# Mutating a nanobody against a CRISPR-associated endoribonuclease

The target was a CRISPR-associated endoribonuclease from Bacteroidota.

Target sequence: MRFKVTFNINAGGKLLPFNYQYYISAWIYKVIGSADKDFADFLHNEGFRDGNKKFKLFNFSPLNFGKPRILKEKGLFEIYSTHLTLHLSFLLSDAAEVFIIGLFKYQEAYIGDSVNGLDLKVTQIERLPDIELSETMYYRTLSPVVLSYQYPGWTYASYLSPKDEKYTRLLYNHFMNKYLAVPNASPLPDSFPFRFKLTGTPRSKLATIKQGTPEQSKIRGYLFDFELTAPYEIHNLMLSCGAGEKNSVGFGWVEVYNHPDISAR

Starting nanobody, numbered sequentially along the chain: QVKLEESGGGLVQAGRSLRLSCAASEHMKEFLRIGWFRQAPGKERESVAVIKYIRGKISYADSVKGRFTISRDNAKKTLYLQMNSLKPEDTAVYYCAAKSFLSILKWSWGQGTQVTVSS

The predicted pose of the binder on its target:
Amino acid sequence: MRFKVTFNINAGGKLLPFNYQYYISAWIYKVIGSADKDFADFLHNEGFRDGNKKFKLFNFSPLNFGKPRILKEKGLFEIYSTHLTLHLSFLLSDAAEVFIIGLFKYQEAYIGDSVNGLDLKVTQIERLPDIELSETMYYRTLSPVVLSYQYPGWTYASYLSPKDEKYTRLLYNHFMNKYLAVPNASPLPDSFPFRFKLTGTPRSKLATIKQGTPEQSKIRGYLFDFELTAPYEIHNLMLSCGAGEKNSVGFGWVEVYNHPDISAR
Amino acid sequence: QVKLEESGGGLVQAGRSLRLSCAASEHMKEFLRIGWFRQAPGKERESVAVIKYIRGKISYADSVKGRFTISRDNAKKTLYLQMNSLKPEDTAVYYCAAKSFLSILKWSWGQGTQVTVSS
Repeated sequence: MRFKVTFNINAGGKLLPFNYQYYISAWIYKVIGSADKDFADFLHNEGFRDGNKKFKLFNFSPLNFGKPRILKEKGLFEIYSTHLTLHLSFLLSDAAEVFIIGLFKYQEAYIGDSVNGLDLKVTQIERLPDIELSETMYYRTLSPVVLSYQYPGWTYASYLSPKDEKYTRLLYNHFMNKYLAVPNASPLPDSFPFRFKLTGTPRSKLATIKQGTPEQSKIRGYLFDFELTAPYEIHNLMLSCGAGEKNSVGFGWVEVYNHPDISAR
Repeated sequence: QVKLEESGGGLVQAGRSLRLSCAASEHMKEFLRIGWFRQAPGKERESVAVIKYIRGKISYADSVKGRFTISRDNAKKTLYLQMNSLKPEDTAVYYCAAKSFLSILKWSWGQGTQVTVSS
């Protein structure tokens, strides 16, 4: 299930930290927790598993706040818009419903740190229409896609570019691992085509995760346009949970093109 | 939906023990919560003992702590309630109940099993 959330800014500050996605993630868990604390704790601490891999099975877009002033040295956006929007998605319908129940109890949102942030109120939530899927679809990433690989014997992961010759195989493996973590997932066909093709030049993005903690680290994701050939279930998985890793902190949000001809304009 | 079936209820003298069983249609790993509830005549249904998915944390009602023990057998898809040092106040219909990850908002309930503790 996919949703569009509309916020108004309450009275107060208009400064937003660049790494605001972490605070959106925290707000989502708080909303879920207001309806069911044990489920929020499960998602935060455990998640759905395939072996050692954990998946939260939800994702969200960048916050849409129009054109800000960029305070680069302070790492802040200065927001002029009074209306902000966010897209978010849940694979499991009951998880989506828990979030909606949580919003009926708590419409306030603070997105920021102890010094800078936006004091927001949810004014609208809309269920977005289902996307018509075909075997081959065309996508654009709105937030960086993270795909990591740890070579045998290494103590750290490499972050793959979508230009890497291994990317299609590792992307396939990531989707299979995520799909196998879904409770009561329908079996995939015994054989199916799987193809990944870049339709534009990828851009690298360096992101900080767990900022301000001892576990703070930097990861690399990529923004790109692409064609994907896969079963309906895999397209739906990606559109509901995000592409690649770290979806629950806002990485891997993709959108559909209307037609292949858009890229030829 | 999850199907739950209780057994092991009956009439028992105060100070004695009973063991309740609950057969579940799903493996225990499919449950966010699973536990035992009871309803005495003219009273509201109350939680007795619940196992949470997170670290297998167990909570007991204050009235049963130290006397009742909840446990599970994952291989047999079975939940147990060992009830020791039974009191007349423990007389109730005992229900097995669960919330699955596919049905987070609703408890699934068994049919209930009667436990009667005579003085």

All structures and outcomes here were computed, and none was measured in an experiment.

1. The first mutant was K29R+I54G+L102V. In the nanobody, K29 in CDR1 had no stable contact, I54 in CDR2 rested on target D41, F42 and E46, and L102 in CDR3 lay against target P183 and N184. Checked in silico, the trio looked like an upgrade and became the running best. R29 found no partner, G54 only grazed target E46, and V102 kept P183. Nanobody Y53 also gained contact with target D41, and F101 with target P183. Smaller side chains may have let their neighbours settle closer, but no single mutation could be credited.

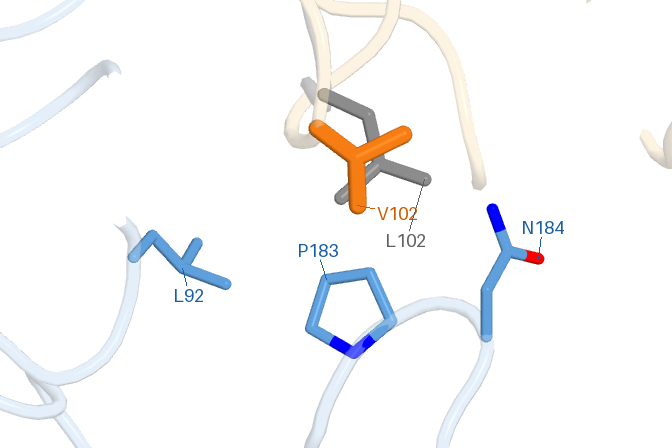
L102V beside target L92, P183 and N184, with the old side chain in gray, the new one in orange and target residues in blue. These views use one predicted model apiece and draw its polar contacts as dashes; some don't hold up in repeat predictions, and the text doesn't count them.

2. R55S shortened a CDR2 arginine that just brushed target E46. The prediction was that, should it be adopted, the target would be held far more weakly, so the running best stayed. No reliable bound arrangement emerged. Losing a positive charge near an acidic residue might have mattered in this background, but such a faint contact did not explain so large a drop.

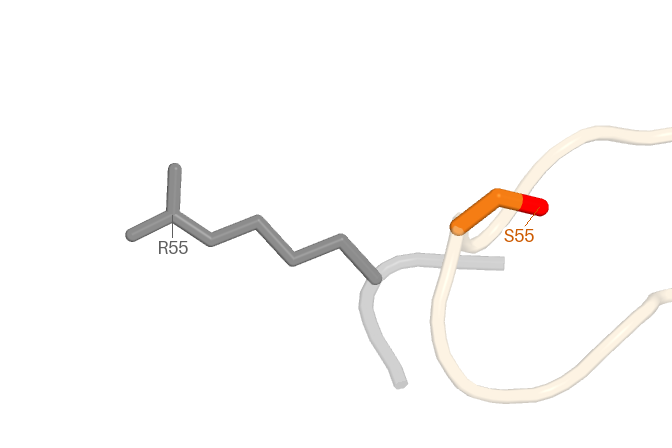
R55S laid onto the earlier design's pose, with no target residue near enough to draw.

3. L32F+K52R+G54D changed the CDR1 leucine lying on target D38 and F39, the CDR2 lysine salt-bridged to target D38, and the glycine near target E46. When these were introduced into the running best, predicted binding declined sharply, and they were dropped. The mutant could not be placed on the target with confidence. Bulkier side chains may have crowded the area around D38, or the new aspartate may have been repelled by E46. The combination left these possibilities unresolved.

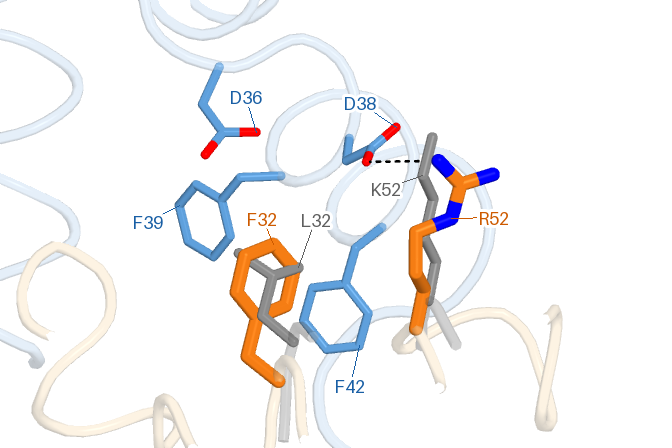
L32F and K52R with target D36, D38, F39 and F42.

4. I104Y replaced a CDR3 isoleucine that nestled against target F39, D94 and V98 and hydrogen-bonded to D94 through its backbone. Introduced into this binder, it was a major setback for modelled binding and was not kept. There was no dependable structure from which to read new contacts. A plausible inference was that a site suited to a compact, greasy side chain could not fit a long aromatic one with a polar tip.

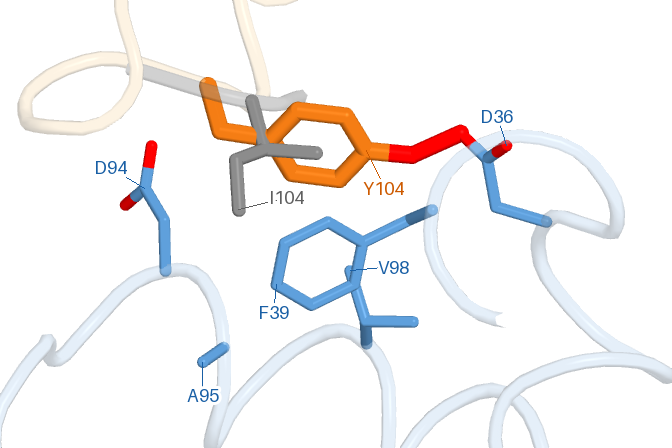
I104Y with target D36, F39, D94, A95 and V98.

5. R33K altered a CDR1 arginine that formed salt bridges with target D36 and D38 and also leaned on D38. Relative to the running best, it made the predicted interaction stronger, and it was carried forward. K33 retained only the salt bridge to D38. Nanobody L32 gained target F42, while V102 lost target P183 and L105 lost a backbone hydrogen bond to target D94. The slimmer lysine perhaps preserved the useful charge while letting L32 sit better, although the mixed contact changes did not fully explain the gain.

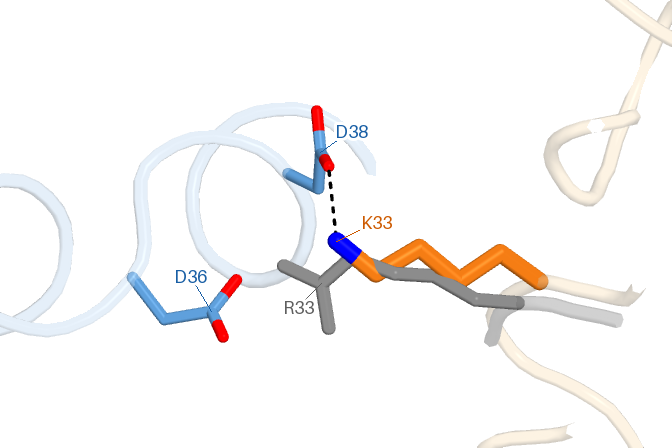
R33K with target D36 and D38.

6. Next came E30D+I104L+K106R. Nanobody E30 in CDR1 skimmed target P183 and N184, I104 occupied the site at target F39, D94 and V98, and K106 in CDR3 had no lasting contact. Computed binding with this set improved, making it the running best. D30 remained peripheral, R106 found no partner, and L104 kept the isoleucine's contacts, including the backbone hydrogen bond. Nanobody L105 lost touch with target V98 and I101. Leucine may have matched its site's shape better, but the contacts offered no clear explanation, and none of the mutations was tested alone.

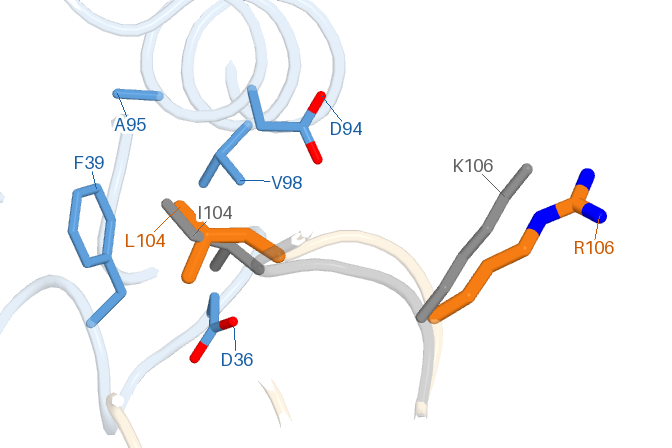
I104L and K106R with target D36, F39, D94, A95 and V98.

7. I58T put a small polar side chain at a CDR2 position with no consistent target contact. Checked in silico, it looked like a wash, and I58 was retained. Threonine did not engage the target either, so the position probably lay too far outside the interface for this swap to matter.

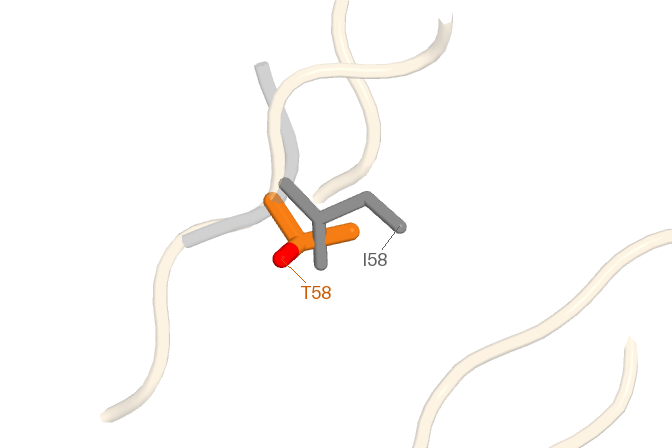
I58T, with no target residue close enough to show.

8. Y53T+K57D changed two CDR2 residues: Y53 lay against target F42 and E46, while K57 had no regular partner. Were the pair adopted, the target would be expected to be held about equally tightly, and the running best was left as it was. Neither T53 nor D57 made a stable contact. However, nanobody R29 gained a hydrogen bond to the backbone of target L180, and R55 settled against target N45 and E46. These gains may have offset the loss of the aromatic ring.

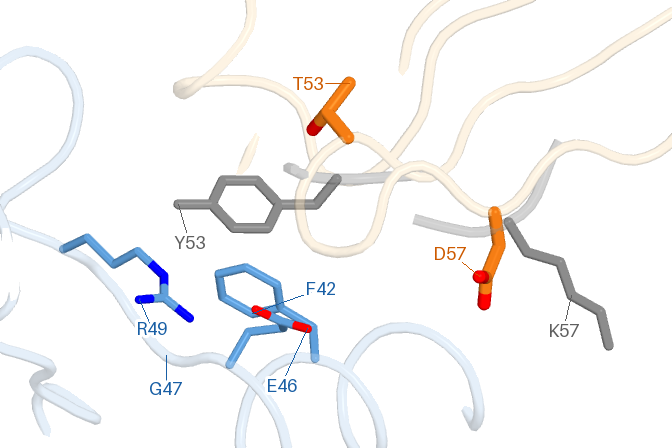
Y53T and K57D with target F42, E46, G47 and R49.

9. F101I swapped out a CDR3 phenylalanine seated among target F39, F42, F48 and P183. When it was introduced into the running best, modelled binding declined steeply, so the phenylalanine stayed. The new isoleucine reached only F42 and F48. Elsewhere, nanobody Y53 picked up target D41, V102 regained target P183, and K99 formed a salt bridge with target D36, without making up the difference. A broad, flat ring seemed necessary to span this cluster of aromatic residues and proline.

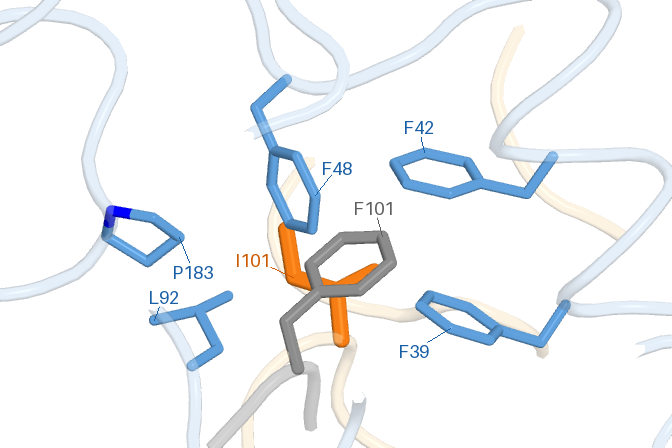
F101I with target F39, F42, F48, L92 and P183.

10. L104K placed a positive charge where the nanobody's leucine touched target F39, D94 and V98. Introduced into this binder, it was a severe setback for predicted binding and was discarded. No trustworthy binding mode was found. Although acidic D94 was nearby, burying a charge against F39 and V98 probably cost more than a salt bridge could repay. Together with the tyrosine result, this suggested a site that preferred medium-sized aliphatic side chains.

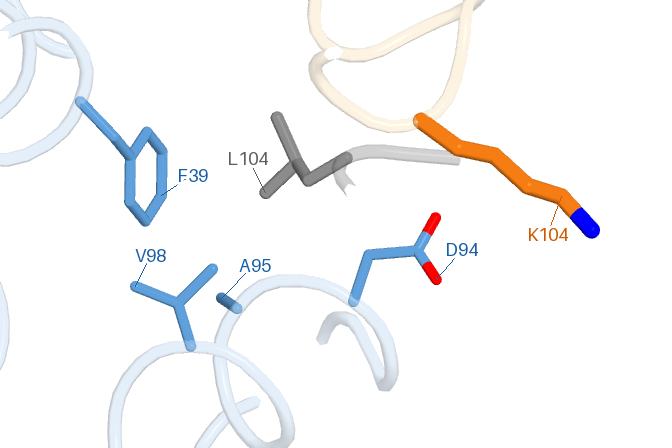
L104K with target F39, D94, A95 and V98.

11. Y53T+R55S combined two CDR2 mutations seen earlier. At this stage Y53 rested on target F42 and E46, and R55 had no persistent contact. Relative to the running best, the pair made the computed interaction stronger, and both were kept. T53 made no stable contact, S55 lightly touched target E46, and nanobody K52 stopped pressing against target D38 while keeping its salt bridge. These contacts did not explain the improvement. R55S had fared very badly alone in an earlier background, so its effect apparently depended on residue 53 or on the other mutations adopted since.

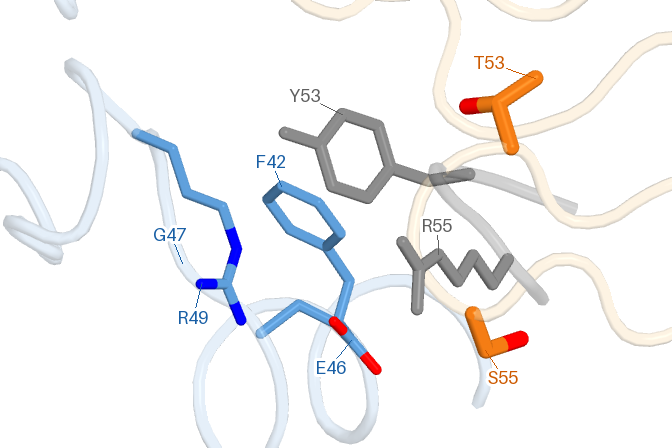
Y53T and R55S with target F42, E46, G47 and R49.

12. R29P+S103D changed a CDR1 arginine that by now hydrogen-bonded to the backbone of target R49 and L180, and a CDR3 serine that grazed target D94. Predicted binding with the pair worsened greatly, and neither was adopted. P29 had no stable contact. D103 made a backbone hydrogen bond to target D94 but brought its own negative charge close to that aspartate. Lost hydrogen bonding, a loop constrained by proline and charge repulsion were all plausible causes, and this mutant could not separate them.

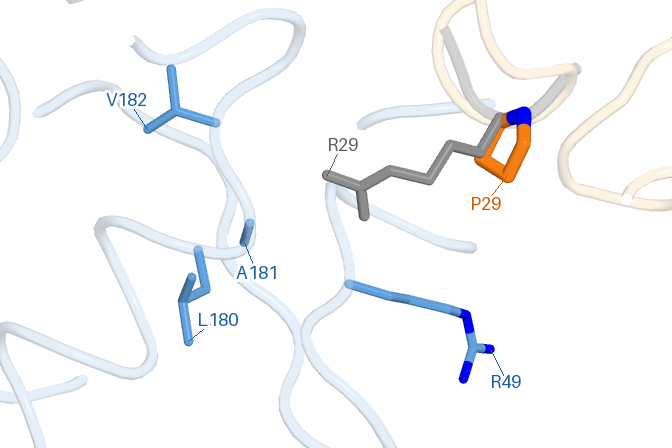
R29P with target R49, L180, A181 and V182.

13. K99A trimmed a CDR3 lysine that only brushed target D36. Should it be adopted, the prediction ran, the target would be held much more weakly, so K99 remained. The mutant yielded no convincing complex. The light contact alone did not account for this. The lysine may have supplied longer-range attraction to the acidic patch or supported the shape of CDR3.

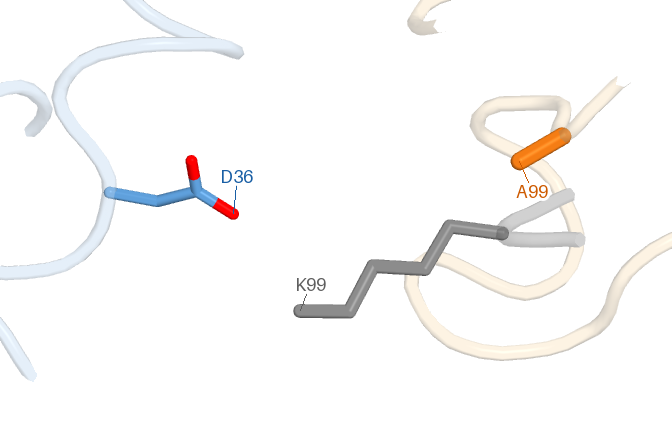
K99A with target D36.

14. F101Y added a hydroxyl to the nanobody ring lying among target F39, F42, F48 and P183. When it was introduced into the running best, computed binding declined, though less than with isoleucine, and the phenylalanine was retained. Y101 touched the same target residues, so lost contacts did not explain the result. The hydroxyl was probably a poor match for these nonpolar surroundings.

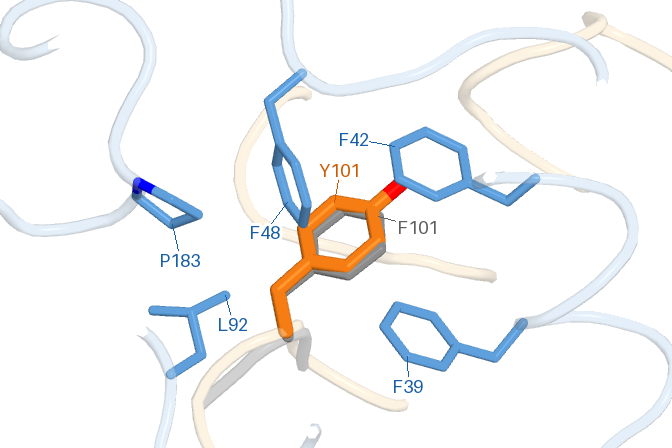
F101Y with target F39, F42, F48, L92 and P183.

The overall best design was mutant 11, which carried K29R+E30D+R33K+Y53T+I54G+R55S+L102V+I104L+K106R. It was predicted to bind far better than the starting nanobody, and its interface was modelled with confidence.

Final sequence: QVKLEESGGGLVQAGRSLRLSCAASEHMRDFLKIGWFRQAPGKERESVAVIKTGSGKISYADSVKGRFTISRDNAKKTLYLQMNSLKPEDTAVYYCAAKSFVSLLRWSWGQGTQVTVSS

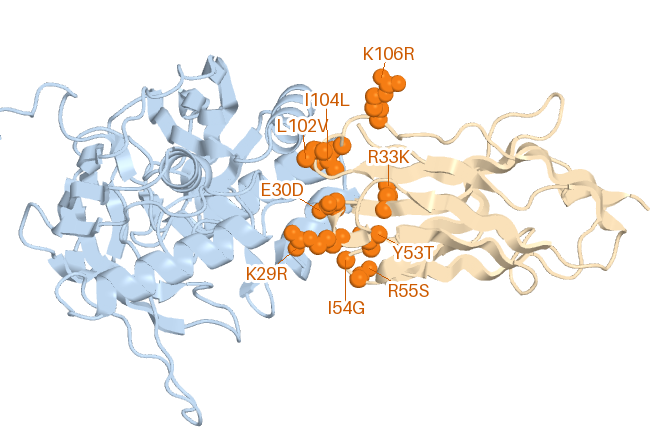
The whole final complex, with the target in pale blue, the nanobody in pale orange and side chains that differ from the start as orange spheres.

Against this target, the predictions favored a hydrophobic centre gathered around target F39 and F42. Nanobody position 101 did best as phenylalanine, which also reached target F48 and P183. Position 104 suited leucine or isoleucine, lying against target F39 and V98 with a backbone hydrogen bond to D94. Nanobody L32 covered target D38, F39 and F42, while L105 rested on target E97.

Around that centre, the predictions favored positive side chains on the nanobody: K33 and K52 paired with target D38, K99 near target D36, and R29 reaching the backbone of target R49 and L180. Small residues at CDR2 positions 53 to 55 were also favored, though only as parts of combinations.

The changes to avoid, as modelled, were isoleucine or tyrosine at nanobody position 101, tyrosine or lysine at 104, and alanine at 99. R55S was risky without its accompanying mutations. Extra bulk at 32 and 52, proline at 29, and aspartate at 54 or 103 near the target's own acidic residues also deserved caution, although each was tested only alongside other mutations.